The target is an anti-sigma factor antagonist from Actinospica.

Target sequence: MASMSVASAFDVRIDRSARQTVVRLIGELDLATCEHMRQAVADDALWDAPVVFDLSALKFCDSSGLRELLDLHRRAAARETPLRLAGVSAEVNRVFELTGALQYFDVYPDVAEALADPAQGSDSGSAGKSADSPES

Starting nanobody, numbered sequentially rather than by an antibody scheme: EVQLVESGGGLVQPGGSLRLSCVGSGRGFSINYMGWYRQAPGQEPEFLARIFNTGTTKYADSVKGRFTISRDLAKSTVYLQMDYLKPEDTAVYYCNAYTSWSQGKAWGQGTQVTVSS

All structures and changes in binding described here are computed predictions, and none has been measured.

The first variant changes Thr56His in the binder's CDR2, and predicted binding is stronger. Threonine and histidine both lie against the target's Asp106 and hydrogen-bond to it. The imidazole may meet the carboxylate at a better angle, though the contacts alone do not explain the gain. This variant becomes the current lead.

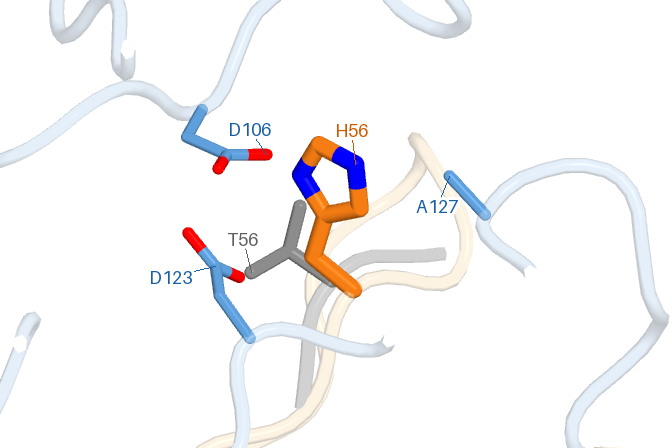
Thr56His near target Asp106, with the old binder overlaid on the new pose; close-ups show old side chains in gray, new ones in orange and target residues in blue. These views use one predicted model apiece and draw its polar contacts as dashes; the discussion ignores those that don't recur across predictions.

Phe52Glu, also in CDR2, scores far below the current lead. The phenylalanine rests on the target's Asp106 and Tyr108, whereas with glutamate the complex cannot be placed reliably. Giving up a ring and bringing a negative charge toward Asp106 are both plausible costs.

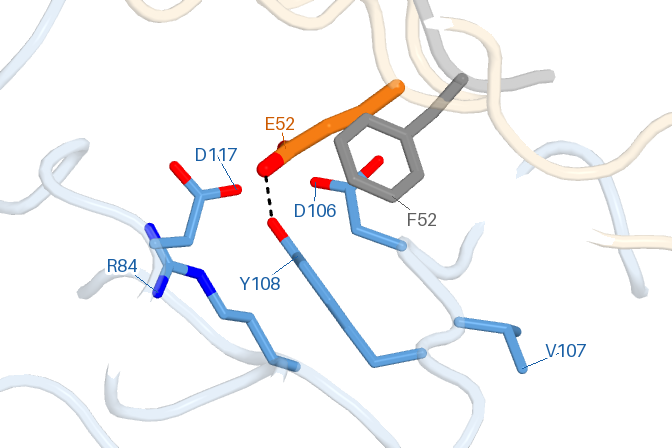
Phe52Glu with target Asp106, Val107 and Tyr108.

With Phe52Tyr, predicted binding is much weaker, and again no dependable pose emerges. Aromatic character is therefore not enough. The site over Asp106 and Tyr108 probably fits phenylalanine closely, leaving no room for a hydroxyl or no partner to satisfy it.

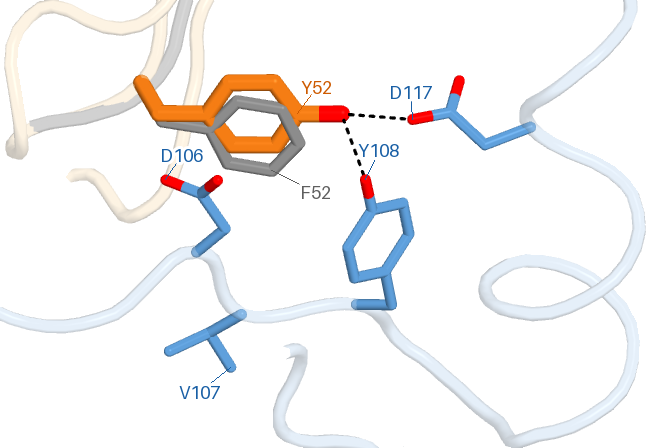
Phe52Tyr with target Asp106, Val107 and Tyr108.

In CDR3, Ser100Glu scores far below the current lead. Serine sits against the target's helical Asn93, hydrogen-bonding to it and to the backbone of Val88. Glutamate only grazes Ala90 and Asn93, and the binder shifts position, suggesting that a long, charged side chain does not fit here.

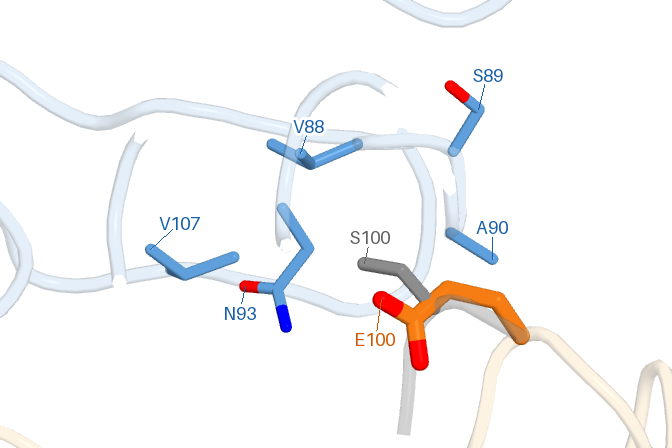
Ser100Glu with target Val88, Ala90 and Asn93.

Thr54Asp in CDR2 makes predicted binding much weaker. Threonine nestles against the target's Gln103, Tyr104 and Phe105 and hydrogen-bonds to Asp106. The variant's placement is too uncertain to interpret, but aspartate would presumably repel Asp106 while lacking threonine's hydroxyl donor and methyl group.

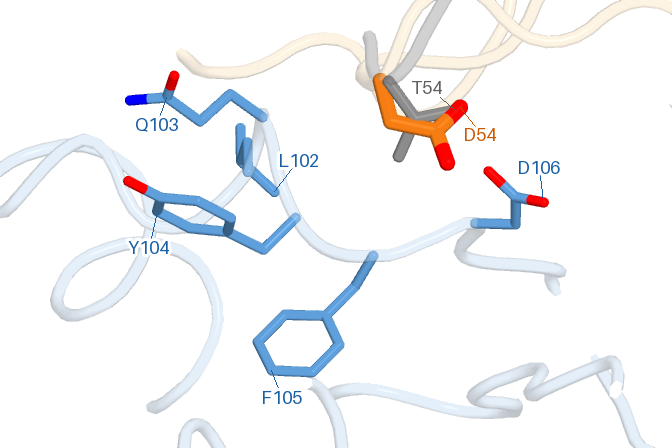
Thr54Asp overlaid on the earlier pose, with target Gln103 through Asp106.

Lys58Arg, in the same loop, scores level with the current lead, which is kept. Lysine touches the target's Asp117 but lies close to the similarly charged Arg84. Arginine forms a salt bridge with Asp117 and reaches Ala119, while binder Thr54 settles against Asp106. An added ion pair need not help, perhaps because its partners must give up water to form it.

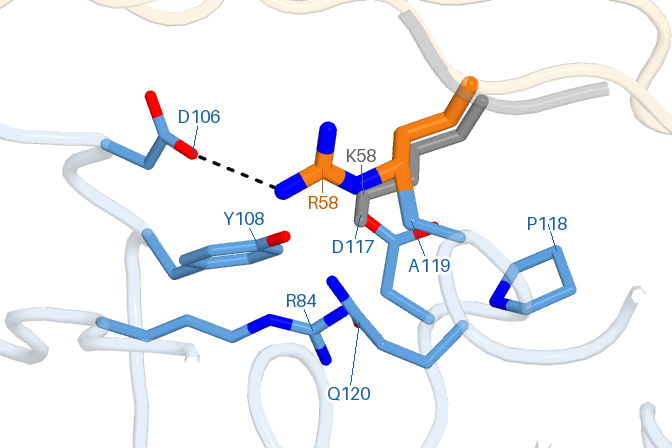
Lys58Arg with target Arg84, Asp117 and Ala119.

Ser100Thr leaves predicted binding essentially unchanged and is not adopted. Threonine stays against the target's Asn93, now bonding to it through a backbone group, and trades the hydrogen bond to Val88 for one to Glu97. Binder Ser30 also bonds to Glu97. The site seems to accept another small residue without rewarding the rearranged bonds.

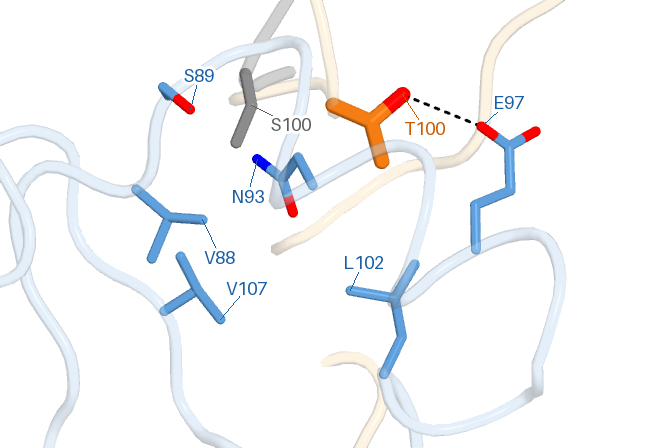
Ser100Thr with target Val88, Asn93 and Glu97.

For Asn32Ile in CDR1, predicted binding is weaker. Both side chains touch the target's Val107, so the more hydrophobic one finds no new partner. Elsewhere, binder Ser30 gains a hydrogen bond to Glu97 and binder Arg50 loses its salt bridge to Glu113. The branched isoleucine may nudge the interface out of register.

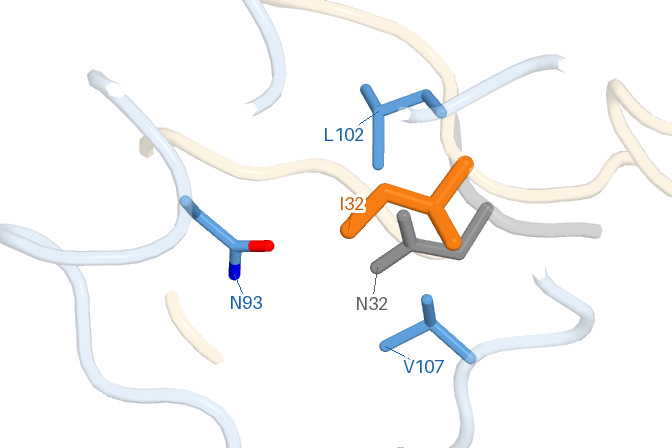
Asn32Ile with target Asn93, Leu102 and Val107.

Arg50Ser and Thr57Asn in CDR2, combined with Tyr98Trp in CDR3, score far below the current lead. In the lead, Arg50 forms salt bridges with the target's Glu113 and Asp117, Thr57 brushes Ser122 and Asp123, and Tyr98 covers Val107, Tyr108 and Pro109. The variant has no trustworthy pose. Losing the salt bridges is a plausible cost, but the changes cannot be separated.

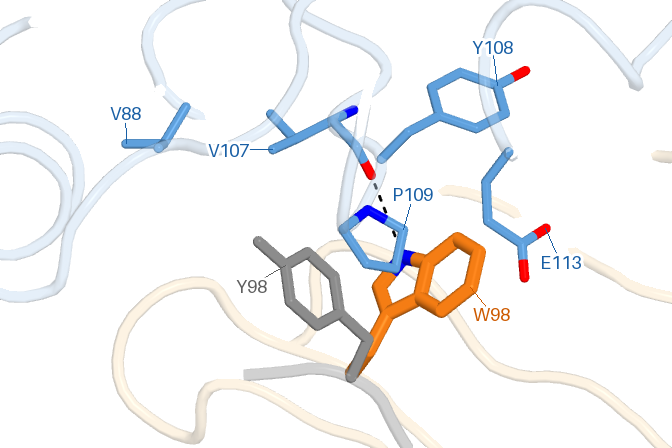
Tyr98Trp with target Val107, Tyr108 and Pro109.

Ser100Ala scores above the current lead and replaces it. Alanine remains against the target's Asn93 but gives up serine's hydrogen bonds. Binder Ser30 gains its bond to Glu97, though that also appears in variants that do not improve. Taken with glutamate and threonine, this suggests a tight spot where compactness matters and a hydroxyl does not repay the cost of burying it.

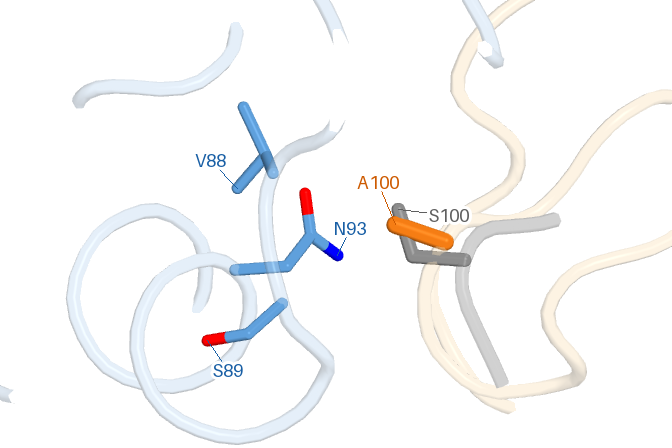
Ser100Ala with target Val88, Ser89 and Asn93, the old binder overlaid on the new pose.

Combining Phe29Ser in CDR1 with His56Arg and Tyr98Trp gives weaker predicted binding. Position 29 has no lasting target contact with either residue. Arg56 turns the hydrogen bond with the target's Asp106 into a salt bridge, and Trp98 covers the same Val107 to Pro109 stretch as tyrosine. Binder Tyr33 no longer rests on Glu113, possibly displaced by the larger ring, although no change is tested alone here.

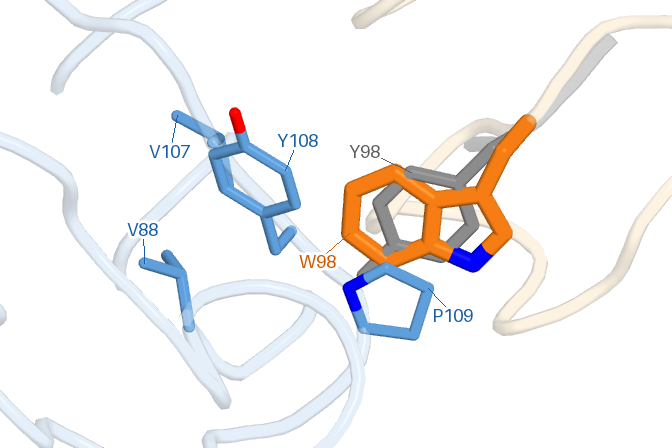
Tyr98Trp with target Val88, Val107, Tyr108 and Pro109.

His56Arg and Tyr98Trp together with Trp101Ser in CDR3 score below the current lead. Arg56 and Trp98 behave as before, and Tyr33 again loses its packing on the target's Glu113. Where Trp101 only skims Ala90, serine hydrogen-bonds to Asn93 and Glu97. Those bonds do not rescue the combination, and suspicion falls on the shared changes.

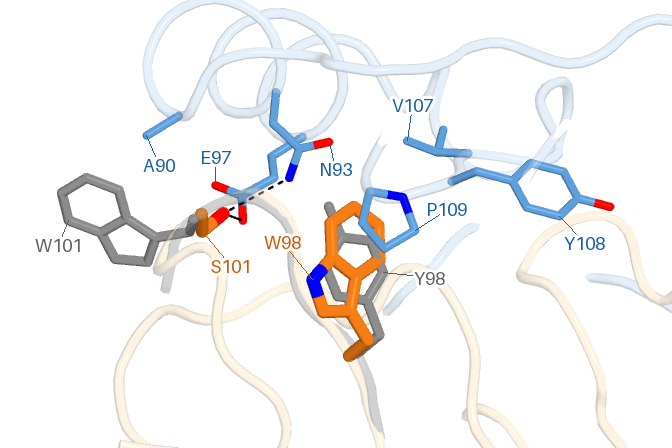
Tyr98Trp and Trp101Ser with target Asn93, Glu97 and Val107 through Pro109, the old binder overlaid on the new pose.

Predicted binding is weaker with Arg50Asn. Arginine bridges to the target's Glu113 and Asp117, while the shorter, neutral asparagine holds no persistent contact. Binder Tyr33 also stops packing on Glu113, and Lys58 is no longer near Arg84. This single change argues that the acidic patch favors a long, positive side chain.

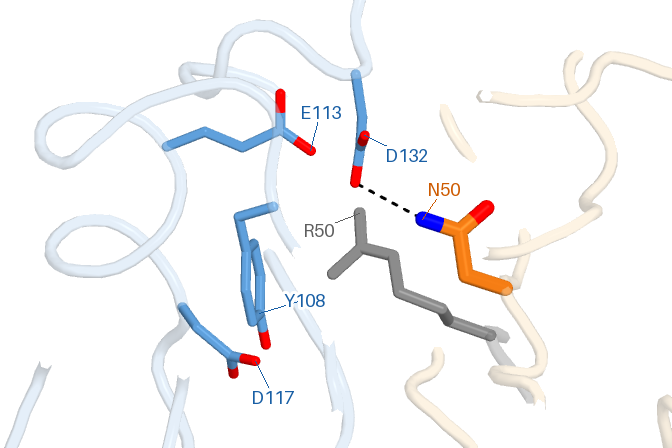
Arg50Asn with target Tyr108, Glu113 and Asp117.

Phe29Ser, His56Arg and Lys58Asn together score about even with the current lead, which stays. Ser29 lightly touches the target's Glu97, and Asn58 exchanges lysine's charge conflict with Arg84 for a hydrogen bond to Asp117. Arg56 forms salt bridges with Asp106 and Asp117, bonds to Tyr108 and meets Pro82, but itself approaches Arg84. Binder Arg50 loses Asp117, so gains and losses may cancel.

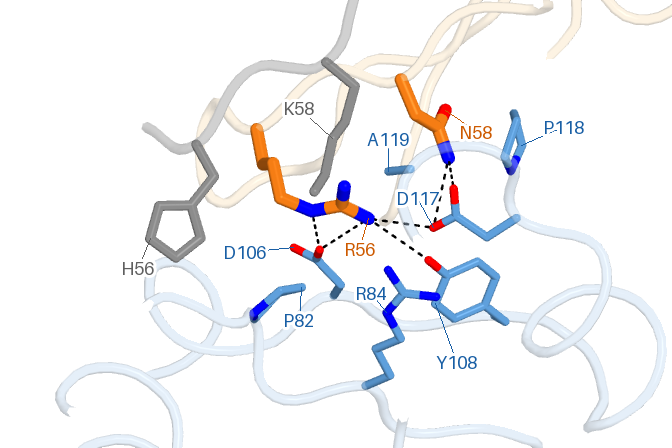
His56Arg and Lys58Asn with target Arg84, Asp106, Tyr108 and Asp117.

With Phe29Ser and the CDR2 changes Asn53Gln and Lys58Tyr, predicted binding is stronger, and all three pass into the current lead. Ser29 grazes the target's Glu97 and Leu102, and Gln53 settles on Leu102, which asparagine only brushes. Tyr58 removes the charge conflict, lies across Arg84, Asp117, Pro118 and Gln120, and hydrogen-bonds to Asp106. Binder Phe52 gains Val107, while Ser30 lets go of Glu97. The tyrosine's broad contact is an attractive explanation, but the credit belongs to the set.

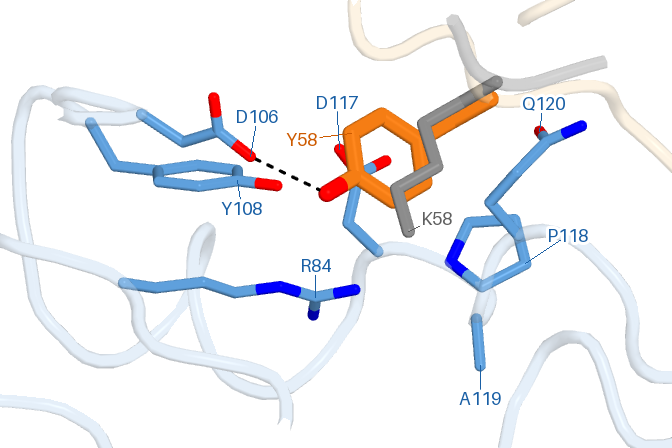
Lys58Tyr with target Arg84, Asp106, Asp117, Pro118 and Gln120.

A variant carrying Gln53Ala, His56Arg and Tyr98Trp scores below the current lead. Ala53 still touches the target's Leu102, Arg56 pairs with Asp106, and Trp98 keeps tyrosine's partners. The contacts offer little explanation, though arginine at 56 and tryptophan at 98 once more accompany a decline.

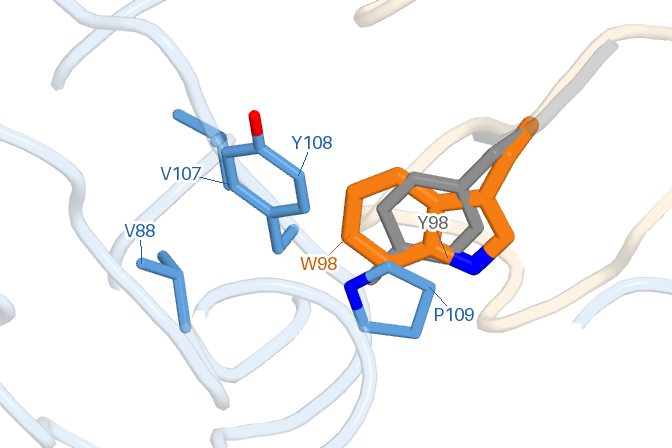
Tyr98Trp with target Val107, Tyr108 and Pro109.

Phe52Asp and Tyr58Ser, joined by Lys105Met in CDR3, make predicted binding much weaker. They remove both rings flanking the target's Asp106 and the lysine's salt bridge to Glu113, and the resulting complex has no reliable arrangement. The outcome fits the earlier sensitivity of position 52, without showing what each change costs.

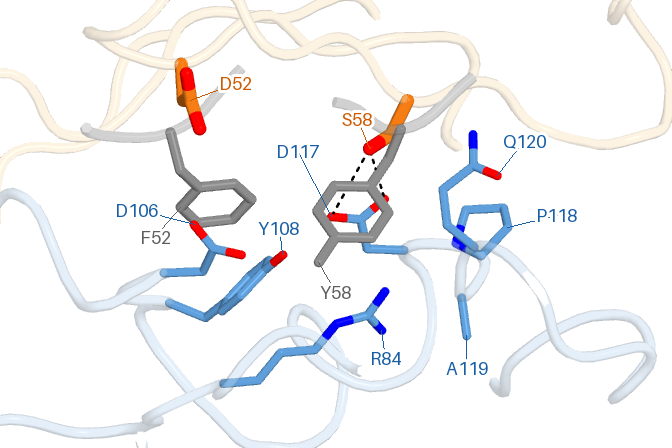
Phe52Asp and Tyr58Ser with target Arg84, Asp106, Tyr108 and Asp117.

His56Arg alone makes no appreciable difference to predicted binding, and histidine is retained. Arginine forms a salt bridge with the target's Asp106 and extends to Pro82, Gly121 and Ser122. Binder Tyr58 gains a hydrogen bond to Arg84, while Phe52 loses Val107. Since arginine is tolerated here, Tyr98Trp becomes the likelier liability in the combinations containing both, though it is never tested alone.

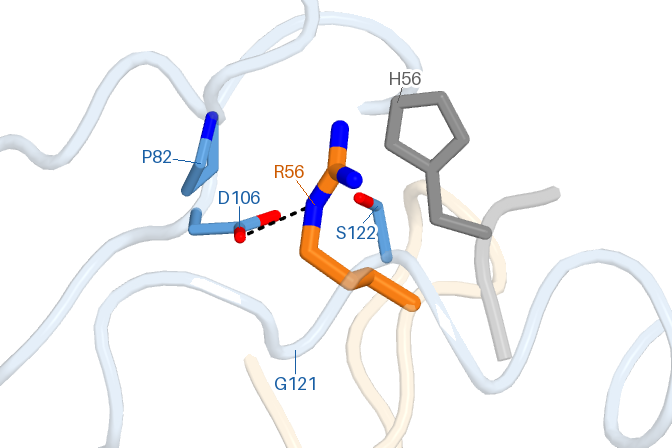
His56Arg with target Pro82, Asp106, Gly121 and Ser122.

The best design overall carries Phe29Ser, Asn53Gln, Thr56His, Lys58Tyr and Ser100Ala. It scores far above the starting nanobody, and its interface is predicted with confidence.

Final sequence: EVQLVESGGGLVQPGGSLRLSCVGSGRGSSINYMGWYRQAPGQEPEFLARIFQTGHTYYADSVKGRFTISRDLAKSTVYLQMDYLKPEDTAVYYCNAYTAWSQGKAWGQGTQVTVSS

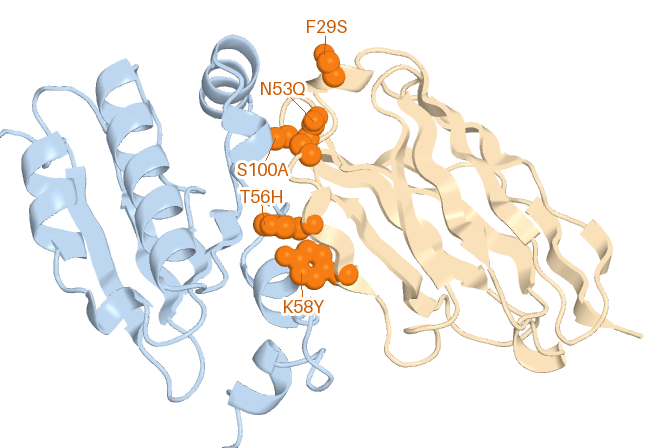
The final complex, with the target pale blue, the binder pale orange and side chains that differ from the start as orange spheres.

The predictions favor a binder built around the target's Asp106 to Pro109 loop. Binder Phe52 and Tyr98 cover it, with Asn32 on Val107 and Tyr33 on Pro109, while Thr54, His56 and Tyr58 hydrogen-bond to Asp106. Position 52 favors phenylalanine even over tyrosine, position 54 threonine over aspartate, and position 56 histidine, with arginine about equal. Tyr58 and Gln53, which arrive together with Ser29, extend the packing toward the target's Pro118 and Leu102.

The target's acidic Glu113 and Asp117 favor a long cation at binder position 50, supported by Lys105 at Glu113. Against the target's Asn93, position 100 does best with a compact, nonpolar alanine.

The predictions argue against acidic residues at binder positions 52, 54 and 100, against isoleucine at 32, against shortening and neutralizing Arg50 and, less certainly, against tryptophan at 98. Extra hydrogen bonds and salt bridges do not by themselves improve predicted binding, so close fit appears to be the better guide on this surface.